Researcher: The target is a barstar (barnase inhibitor) domain-containing protein from Brucellaceae, possibly just one domain of it: MLPVYEIDCTGIENPDDLWRRYLSAVPAQDPESFGYTLDSFWDAVQWQGPGWPGECELVFRNTEALAQLKTRGGQPFLDAFRRLVADTDLVTIRLA

The starting design is an 88-residue minibinder: LEEEKEAAKKLIKNSQRAFGGELKNRAIEEAANSGKPLADLFEEAKKILKKGMAISREYLELVSKAKSAEEAQQYVKEFREKLEKLLQ

This is the structural model for those sequences.
């Protein structure tokens, strides 16, 4: 049975808070090299780059807290995050 | 002995991470050189990465059962050799 790590998004006001919570909840490999971006998270979960959590299930809870966040390009952060989640296959990622 | 086993496990994990980066980079280079869709090349590279992941699980288990520091380091060497064969 694979480990399950839960990341609670309640109260997050910026994307950096999300990544700090991720690194606090998950025994990430090489966390000091993690780049604190969606691209870095993609690299971690798709290619075992810095931030790789091991084979596991990741559950991001209360993701409605992310609804007001924007990417650098002005896109809704939560939409970009959902697209990333749909493409992962080395780990299971659920948004609740 | 346990300290040496932990060092060997770290070497296996670091080698597996470098392997994933190499596979990603080769797929990107091939897409640029061949015009093939990057998504297709990533899917092929992912198949190879998953083979390396399975081998790494096997070698992490072997290291955990090693009876000496020399045996643990031999498993690291064997693991790295298996990864190199996958890149060929």
């Amino acid at each position: 049975m694979l480990p399950v790590y839960e990341i609670d998004c309640t109260g997050i006001e910026n994307p950096d808070d999300l990544w700090r919570r991720y690194l606090s909840a998950v025994p990430a490999q090489d966390p000091e090299s993690f780049g604190y971006t969606l691209d870095s998270f993609w690299d971690a979960v798709q290619w075992q780059g810095p931030g790789w959590p091991g084979e596991c299930e990741l559950v991001f809870r209360n993701t409605e807290a992310l609804a007001q966040l924007k990417t650098r390009g002005g896109q809704p952060f939560l939409d970009a995050f959902r697209r990333l989640v749909a493409d992962t296959d080395l780990v299971t990622i659920r948004l609740a | 002995l346990e300290e040496e086993k932990e060092a060997a496990k770290k070497l296996i994990k670091n080698s597996q991470r470098a392997f994933g980066g190499e596979l990603k980079n080769r797929a990107i280079e091939e897409a640029a050189n061949s015009g093939k869709p990057l998504a297709d090349l990533f899917e092929e590279a992912k198949k190879i990465l998953k083979k390396g992941m399975a081998i790494s699980r096997e070698y992490l288990e072997l290291v955990s059962k090693a009876k000496s520091a020399e045996e643990a380091q031999q498993y690291v060497k064997e693991f790295r050799e298996k990864l190199e064969k996958l890149l060929q």

Where do they meet?

Modeller: Two binder helices cover a site around target Trp47, which touches binder Lys24, Phe42, Ala45, Lys46 and Leu49. Nearby, binder Met53 lies against target Gln48, Trp52, Glu55 and Leu90, while target Asp30, Asp43, Glu55 and Asp89 form salt bridges with the binder. These structures, and every change in binding described here, are predictions rather than measurements.

Researcher: With that design as the reference, what do K13E, Q16S and F42L do?

Modeller: Together they are predicted to be helpful, and the variant becomes the reference. Binder Ser16 keeps a hydrogen bond to target Gln48 and adds a backbone one. Binder Leu42 retains target Trp47 but leaves Trp42, and position 13 loses a glancing contact with target Gln29. Other contacts shift too, so no single replacement earns the credit.

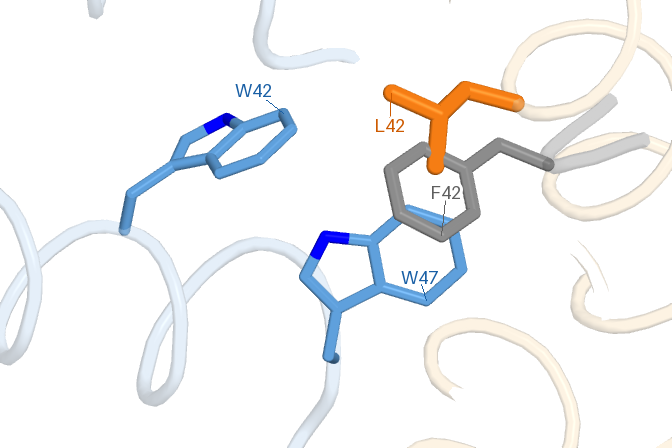
F42L beside target Trp42 and Trp47, with the old side chain gray, the new one orange and target residues blue. Throughout, dashed lines are the polar contacts of just the one model drawn; some don't hold up in repeat predictions, and the text doesn't count them.

Researcher: What about K46N, L49E and R57K?

Modeller: The calculation strongly disfavors them, so the reference stays. No reliable bound arrangement emerges. Binder Leu49 rested on target Trp47 and Leu90, where a charged glutamate probably fits poorly, though the other replacements may contribute.

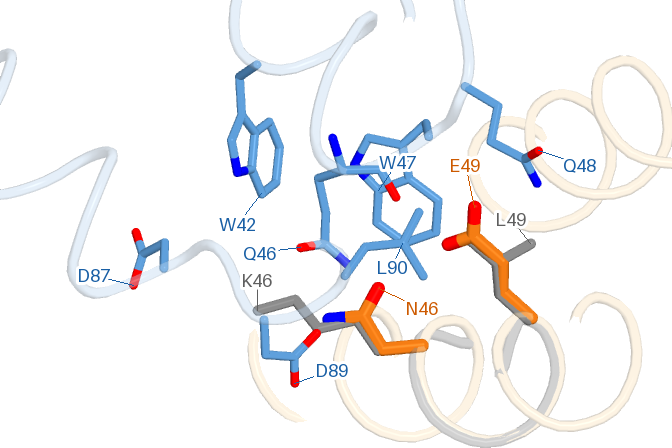
K46N and L49E overlaid on the earlier pose, with target Trp47, Asp87 and Leu90.

Researcher: And K24R with L42K?

Modeller: That pair is expected to hurt badly and is dropped. Both original side chains touched target Trp47, and binder Lys24 also paired with target Asp43. The variant's placement is uncertain, but putting a charge where leucine met the ring may be costly.

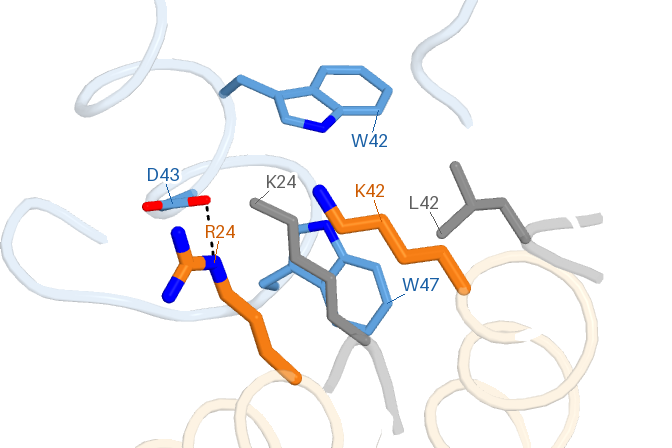
K24R and L42K near target Trp42, Asp43 and Trp47.

Researcher: How does R57K fare alone?

Modeller: It is computed to be favorable and enters the reference. Arginine and lysine both form a salt bridge with target Glu55, so the contacts don't explain the gain. It does suggest that the earlier triple suffered from K46N, L49E or both.

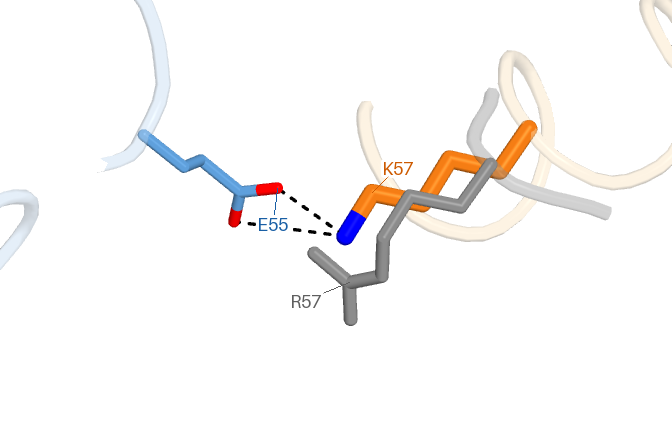
R57K beside target Glu55.

Researcher: What happens with L23W and M53V?

Modeller: They are predicted to be highly deleterious and are discarded, with no dependable pose to inspect. Binder Leu23 only grazed target Trp47, whereas binder Met53 spanned a broad patch. Valine's short reach or tryptophan's bulk could be responsible.

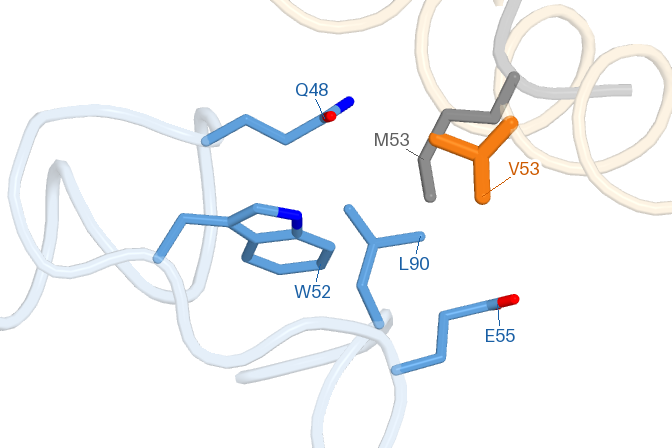
M53V with target Gln48, Trp52, Glu55 and Leu90.

Researcher: And L23Y by itself?

Modeller: It is disfavored by the calculation and left out. The faint contact with target Trp47 disappears, and binder Arg17 stops resting against target Gln48. The larger ring may disturb how the first helix sits.

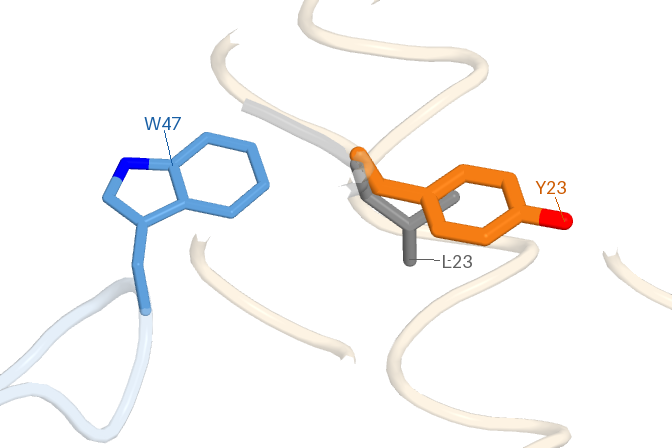
L23Y near target Trp47.

Researcher: What do G20S and S56R bring?

Modeller: This pair is predicted to be beneficial and joins the reference. Where glycine hardly reached the target, binder Ser20 nestles against target Trp47 and Gln48 and hydrogen-bonds to the latter. Binder Arg56 takes over the salt bridge to target Glu55 from binder Lys57, while binder Arg17 gains bonds to target Asp30 and the Gln48 backbone. Either replacement could drive the gain.

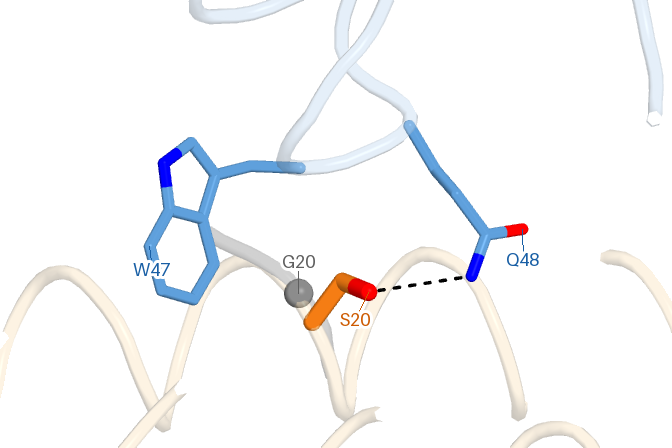
G20S beside target Trp47 and Gln48.

Researcher: How about A45I?

Modeller: It is computed to be very unfavorable and isn't kept. Binder Ala45 sits directly against target Trp47, and with isoleucine the binder cannot be placed reliably. There is probably little room beyond a methyl group.

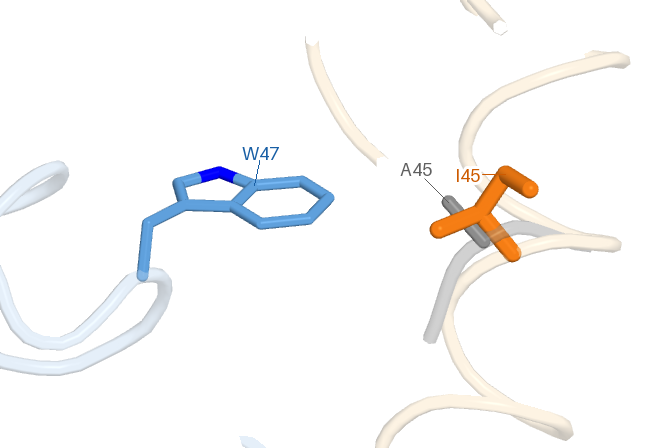
A45I beside target Trp47.

Researcher: And S16H?

Modeller: It is predicted to be very harmful, so serine stays. Histidine still hydrogen-bonds to target Gln48, but binder Met53 loses its contact there, and binder Glu43 approaches the like-charged target Asp87. The ring may shift the binder, although these changes hardly explain so large an effect.

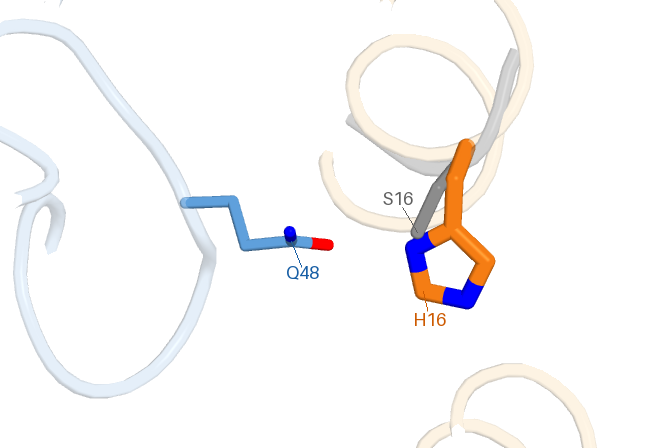
S16H beside target Gln48.

Researcher: What of R17Y with K46V?

Modeller: They are expected to hurt and are set aside. Binder Tyr17 lies along target Gln48, Gly49 and Pro50 but lacks arginine's salt bridge to target Asp30. Binder Val46 keeps target Trp47 while losing Gln46 and the Asp87 backbone. Binder Arg56 also parts from target Glu55, so the new packing seemingly fails to repay the lost polar bonds.

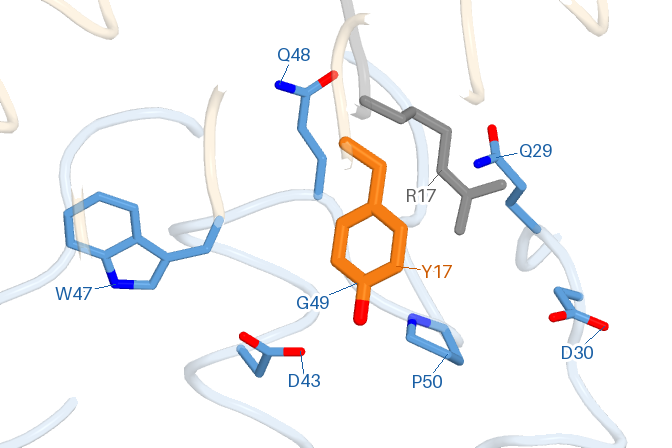
R17Y with target Asp30, Gln48, Gly49 and Pro50.

Researcher: And R17N with M53N?

Modeller: The calculation heavily disfavors this variant, leaving the reference unchanged. Binder Asn17 hydrogen-bonds to target Gln29 and Gln48 but gives up Asp30. Binder Asn53 bonds to target Asp89, yet retains only Leu90 among methionine's partners. Short amides apparently cannot replace that charge and nonpolar reach.

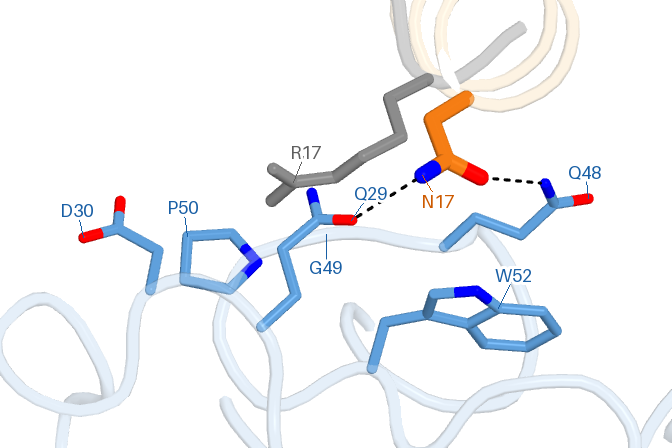
R17N with target Gln29, Asp30 and Gln48.

Researcher: How do K24V and A45L compare with the reference?

Modeller: They are predicted to be severely deleterious and are dropped. No trustworthy pose results. Valine cannot reproduce lysine's salt bridge to target Asp43, and leucine may crowd target Trp47, as suspected for isoleucine.

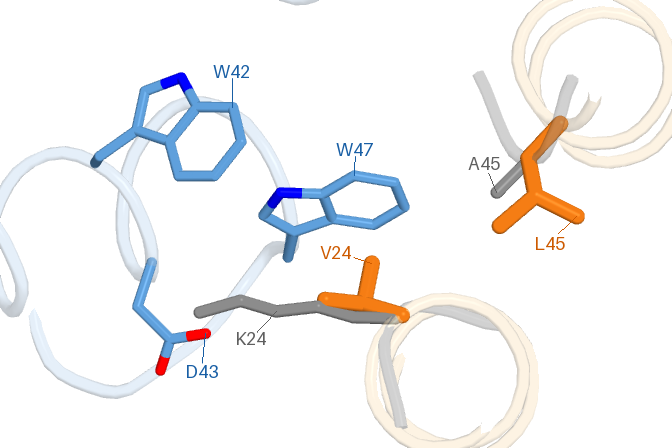
K24V and A45L overlaid on the earlier pose, with target Trp42, Asp43 and Trp47.

Researcher: What about R17S and K50R?

Modeller: The pair is computed to be unfavorable and isn't adopted. Binder Arg50 turns a marginal contact with target Asp89 into a salt bridge, but binder Ser17 exchanges target Asp30 and Gln48 for a hydrogen bond to Gln29. That loss plausibly outweighs the gain.

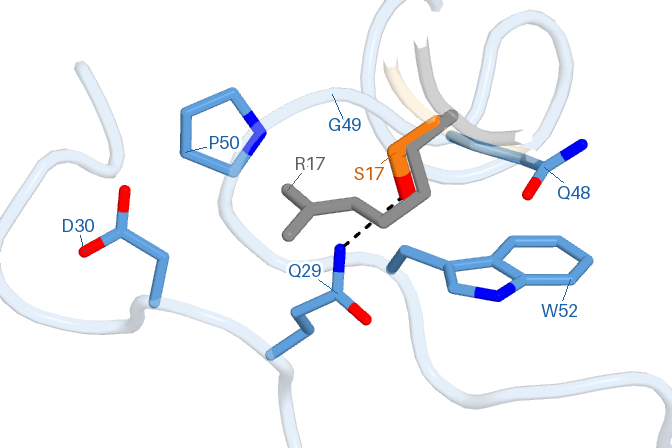
R17S with target Gln29, Asp30 and Gln48.

Researcher: And K46Y with M53V?

Modeller: These are expected to hurt considerably, and neither is kept. Binder Tyr46 hydrogen-bonds to target Gln46 and still touches Trp47, but loses the Asp87 backbone. Binder Val53 reaches only target Leu90, again suggesting that methionine's length matters.

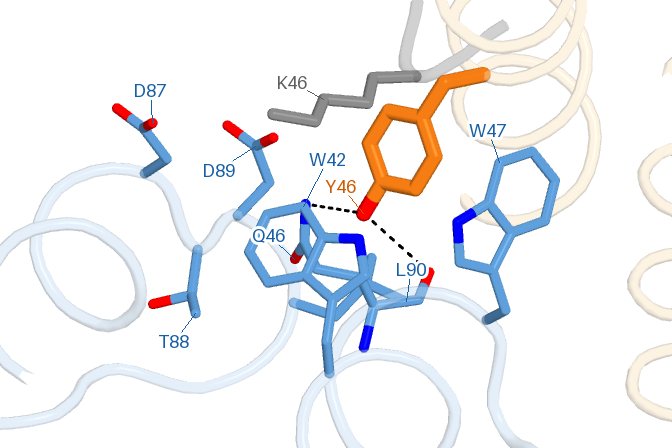
K46Y with target Gln46, Trp47, Asp87 and Asp89.

Researcher: What do R17H and L49T do?

Modeller: They are predicted to be very harmful, so the reference stands. Binder His17 keeps the bond to the target's Gln48 backbone but not the bridge to Asp30. Binder Thr49 holds target Leu90 and loses Trp47. Both losses may count.

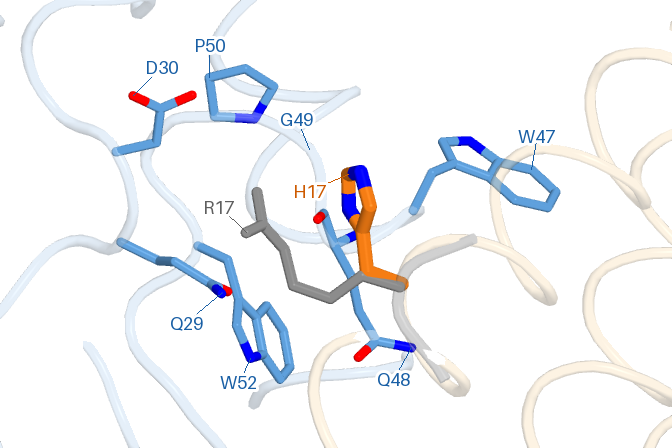
R17H with target Asp30, Gln48 and Gly49.

Researcher: And K24F alone?

Modeller: It is strongly disfavored by the calculation and rejected. The binding geometry becomes uncertain. Lysine lays its hydrocarbon stem on target Trp47 and offers its charge to target Asp43, whereas phenylalanine could at best supply the packing.

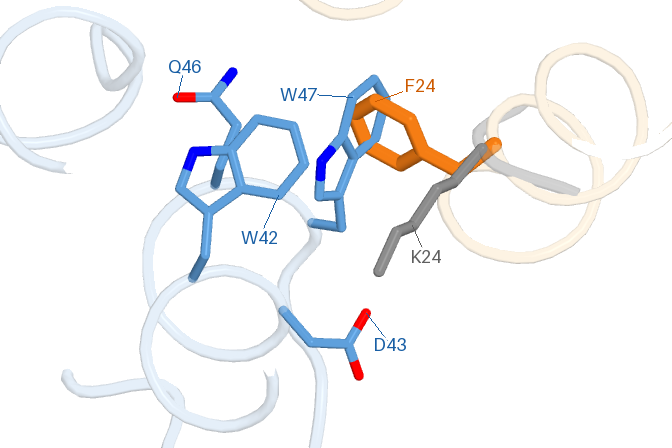
K24F overlaid on the earlier pose, with target Asp43 and Trp47.

Researcher: How about L23F with K50Y?

Modeller: That variant is computed to be highly unfavorable and is discarded, with no convincing placement on the target. The original residues merely brushed target Trp47 and Asp89, respectively, so their contacts leave the result unexplained.

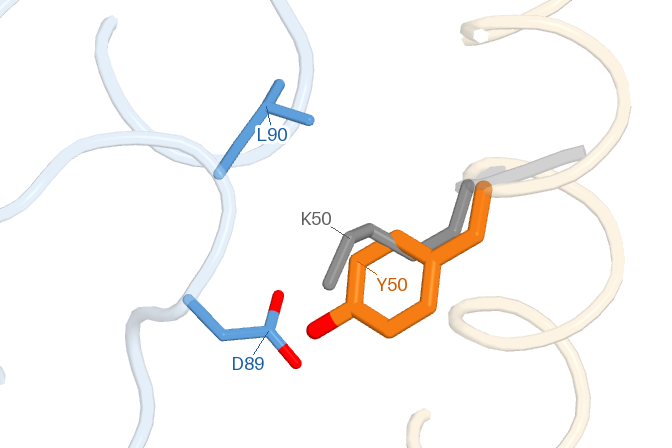
K50Y overlaid on the earlier pose, with target Asp89 and Leu90.

Researcher: What happens with K57R and L62K?

Modeller: They are favored by the calculation and become part of the reference. Binder Lys57 had no stable target partner once Arg56 was present, but binder Arg57 lies against target Glu55 and forms a salt bridge with it. Binder position 62 makes no lasting target contact either way, though an indirect contribution is possible.

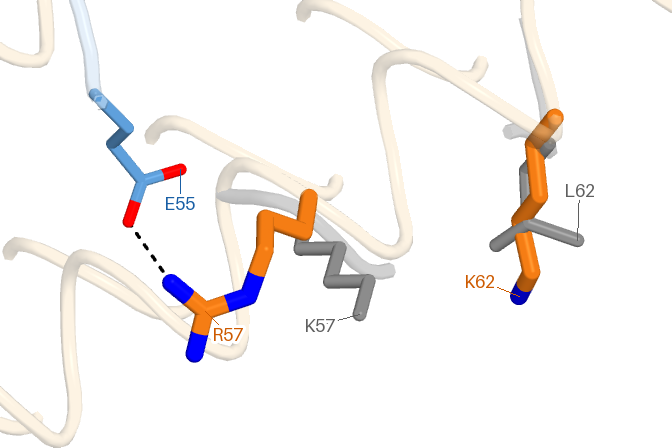
K57R and L62K with target Glu55.

Researcher: And A45S with R57D?

Modeller: The pair is predicted to be deleterious and is left out. Binder Ser45 still touches target Trp47, but binder Asp57 replaces a salt bridge with a negative charge beside target Glu55. Repulsion is a likely cause, and binder Arg17 also loses target Asp30.

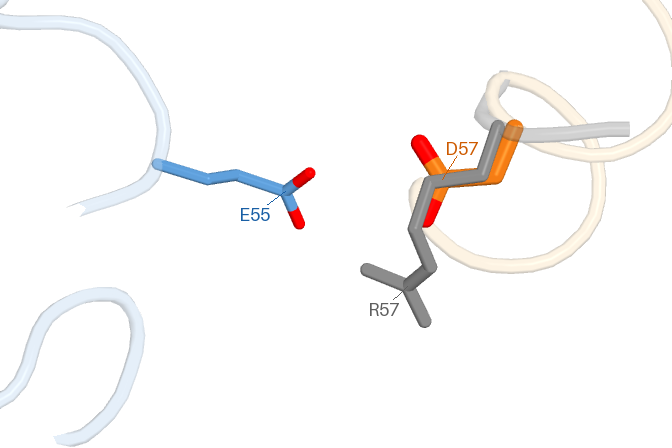
R57D beside target Glu55.

Researcher: Which design comes out best overall?

Modeller: The one carrying K13E, Q16S, G20S, F42L, S56R and L62K, with position 57 back to arginine. The calculation strongly favors it over the start and models its interface confidently: LEEEKEAAKKLIENSSRAFSGELKNRAIEEAANSGKPLADLLEEAKKILKKGMAIRREYLEKVSKAKSAEEAQQYVKEFREKLEKLLQ

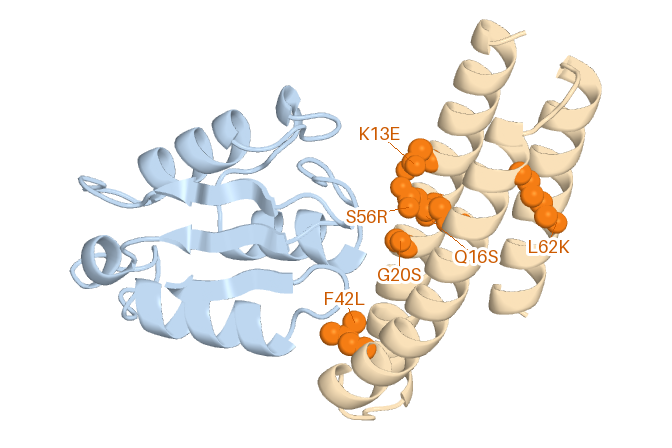
The final complex, with the target pale blue, the binder pale orange and side chains that differ from the start as orange spheres.

Researcher: So what does this target want from a binder?

Modeller: The predictions favor a close fit around target Trp47, supplied by binder Leu42, Leu49, a small Ala45 and the stems of Lys24 and Lys46. They favor small hydrogen-bonding side chains at binder positions 16 and 20, facing target Gln48, and a long, flexible binder Met53 reaching target Trp52 and Leu90.

Around that core, they favor positive charges: binder Arg17 for target Asp30, binder Lys24 for target Asp43, and binder Arg56 and Arg57 for target Glu55.

On the binder, single replacements argue against extra bulk at 16, 23 and 45, and against phenylalanine at 24. Less directly, since these came in combinations, the predictions also favor avoiding shorter side chains at 53, polar ones at 49, a charge at 42, an acid at 57 and the loss of arginine at 17.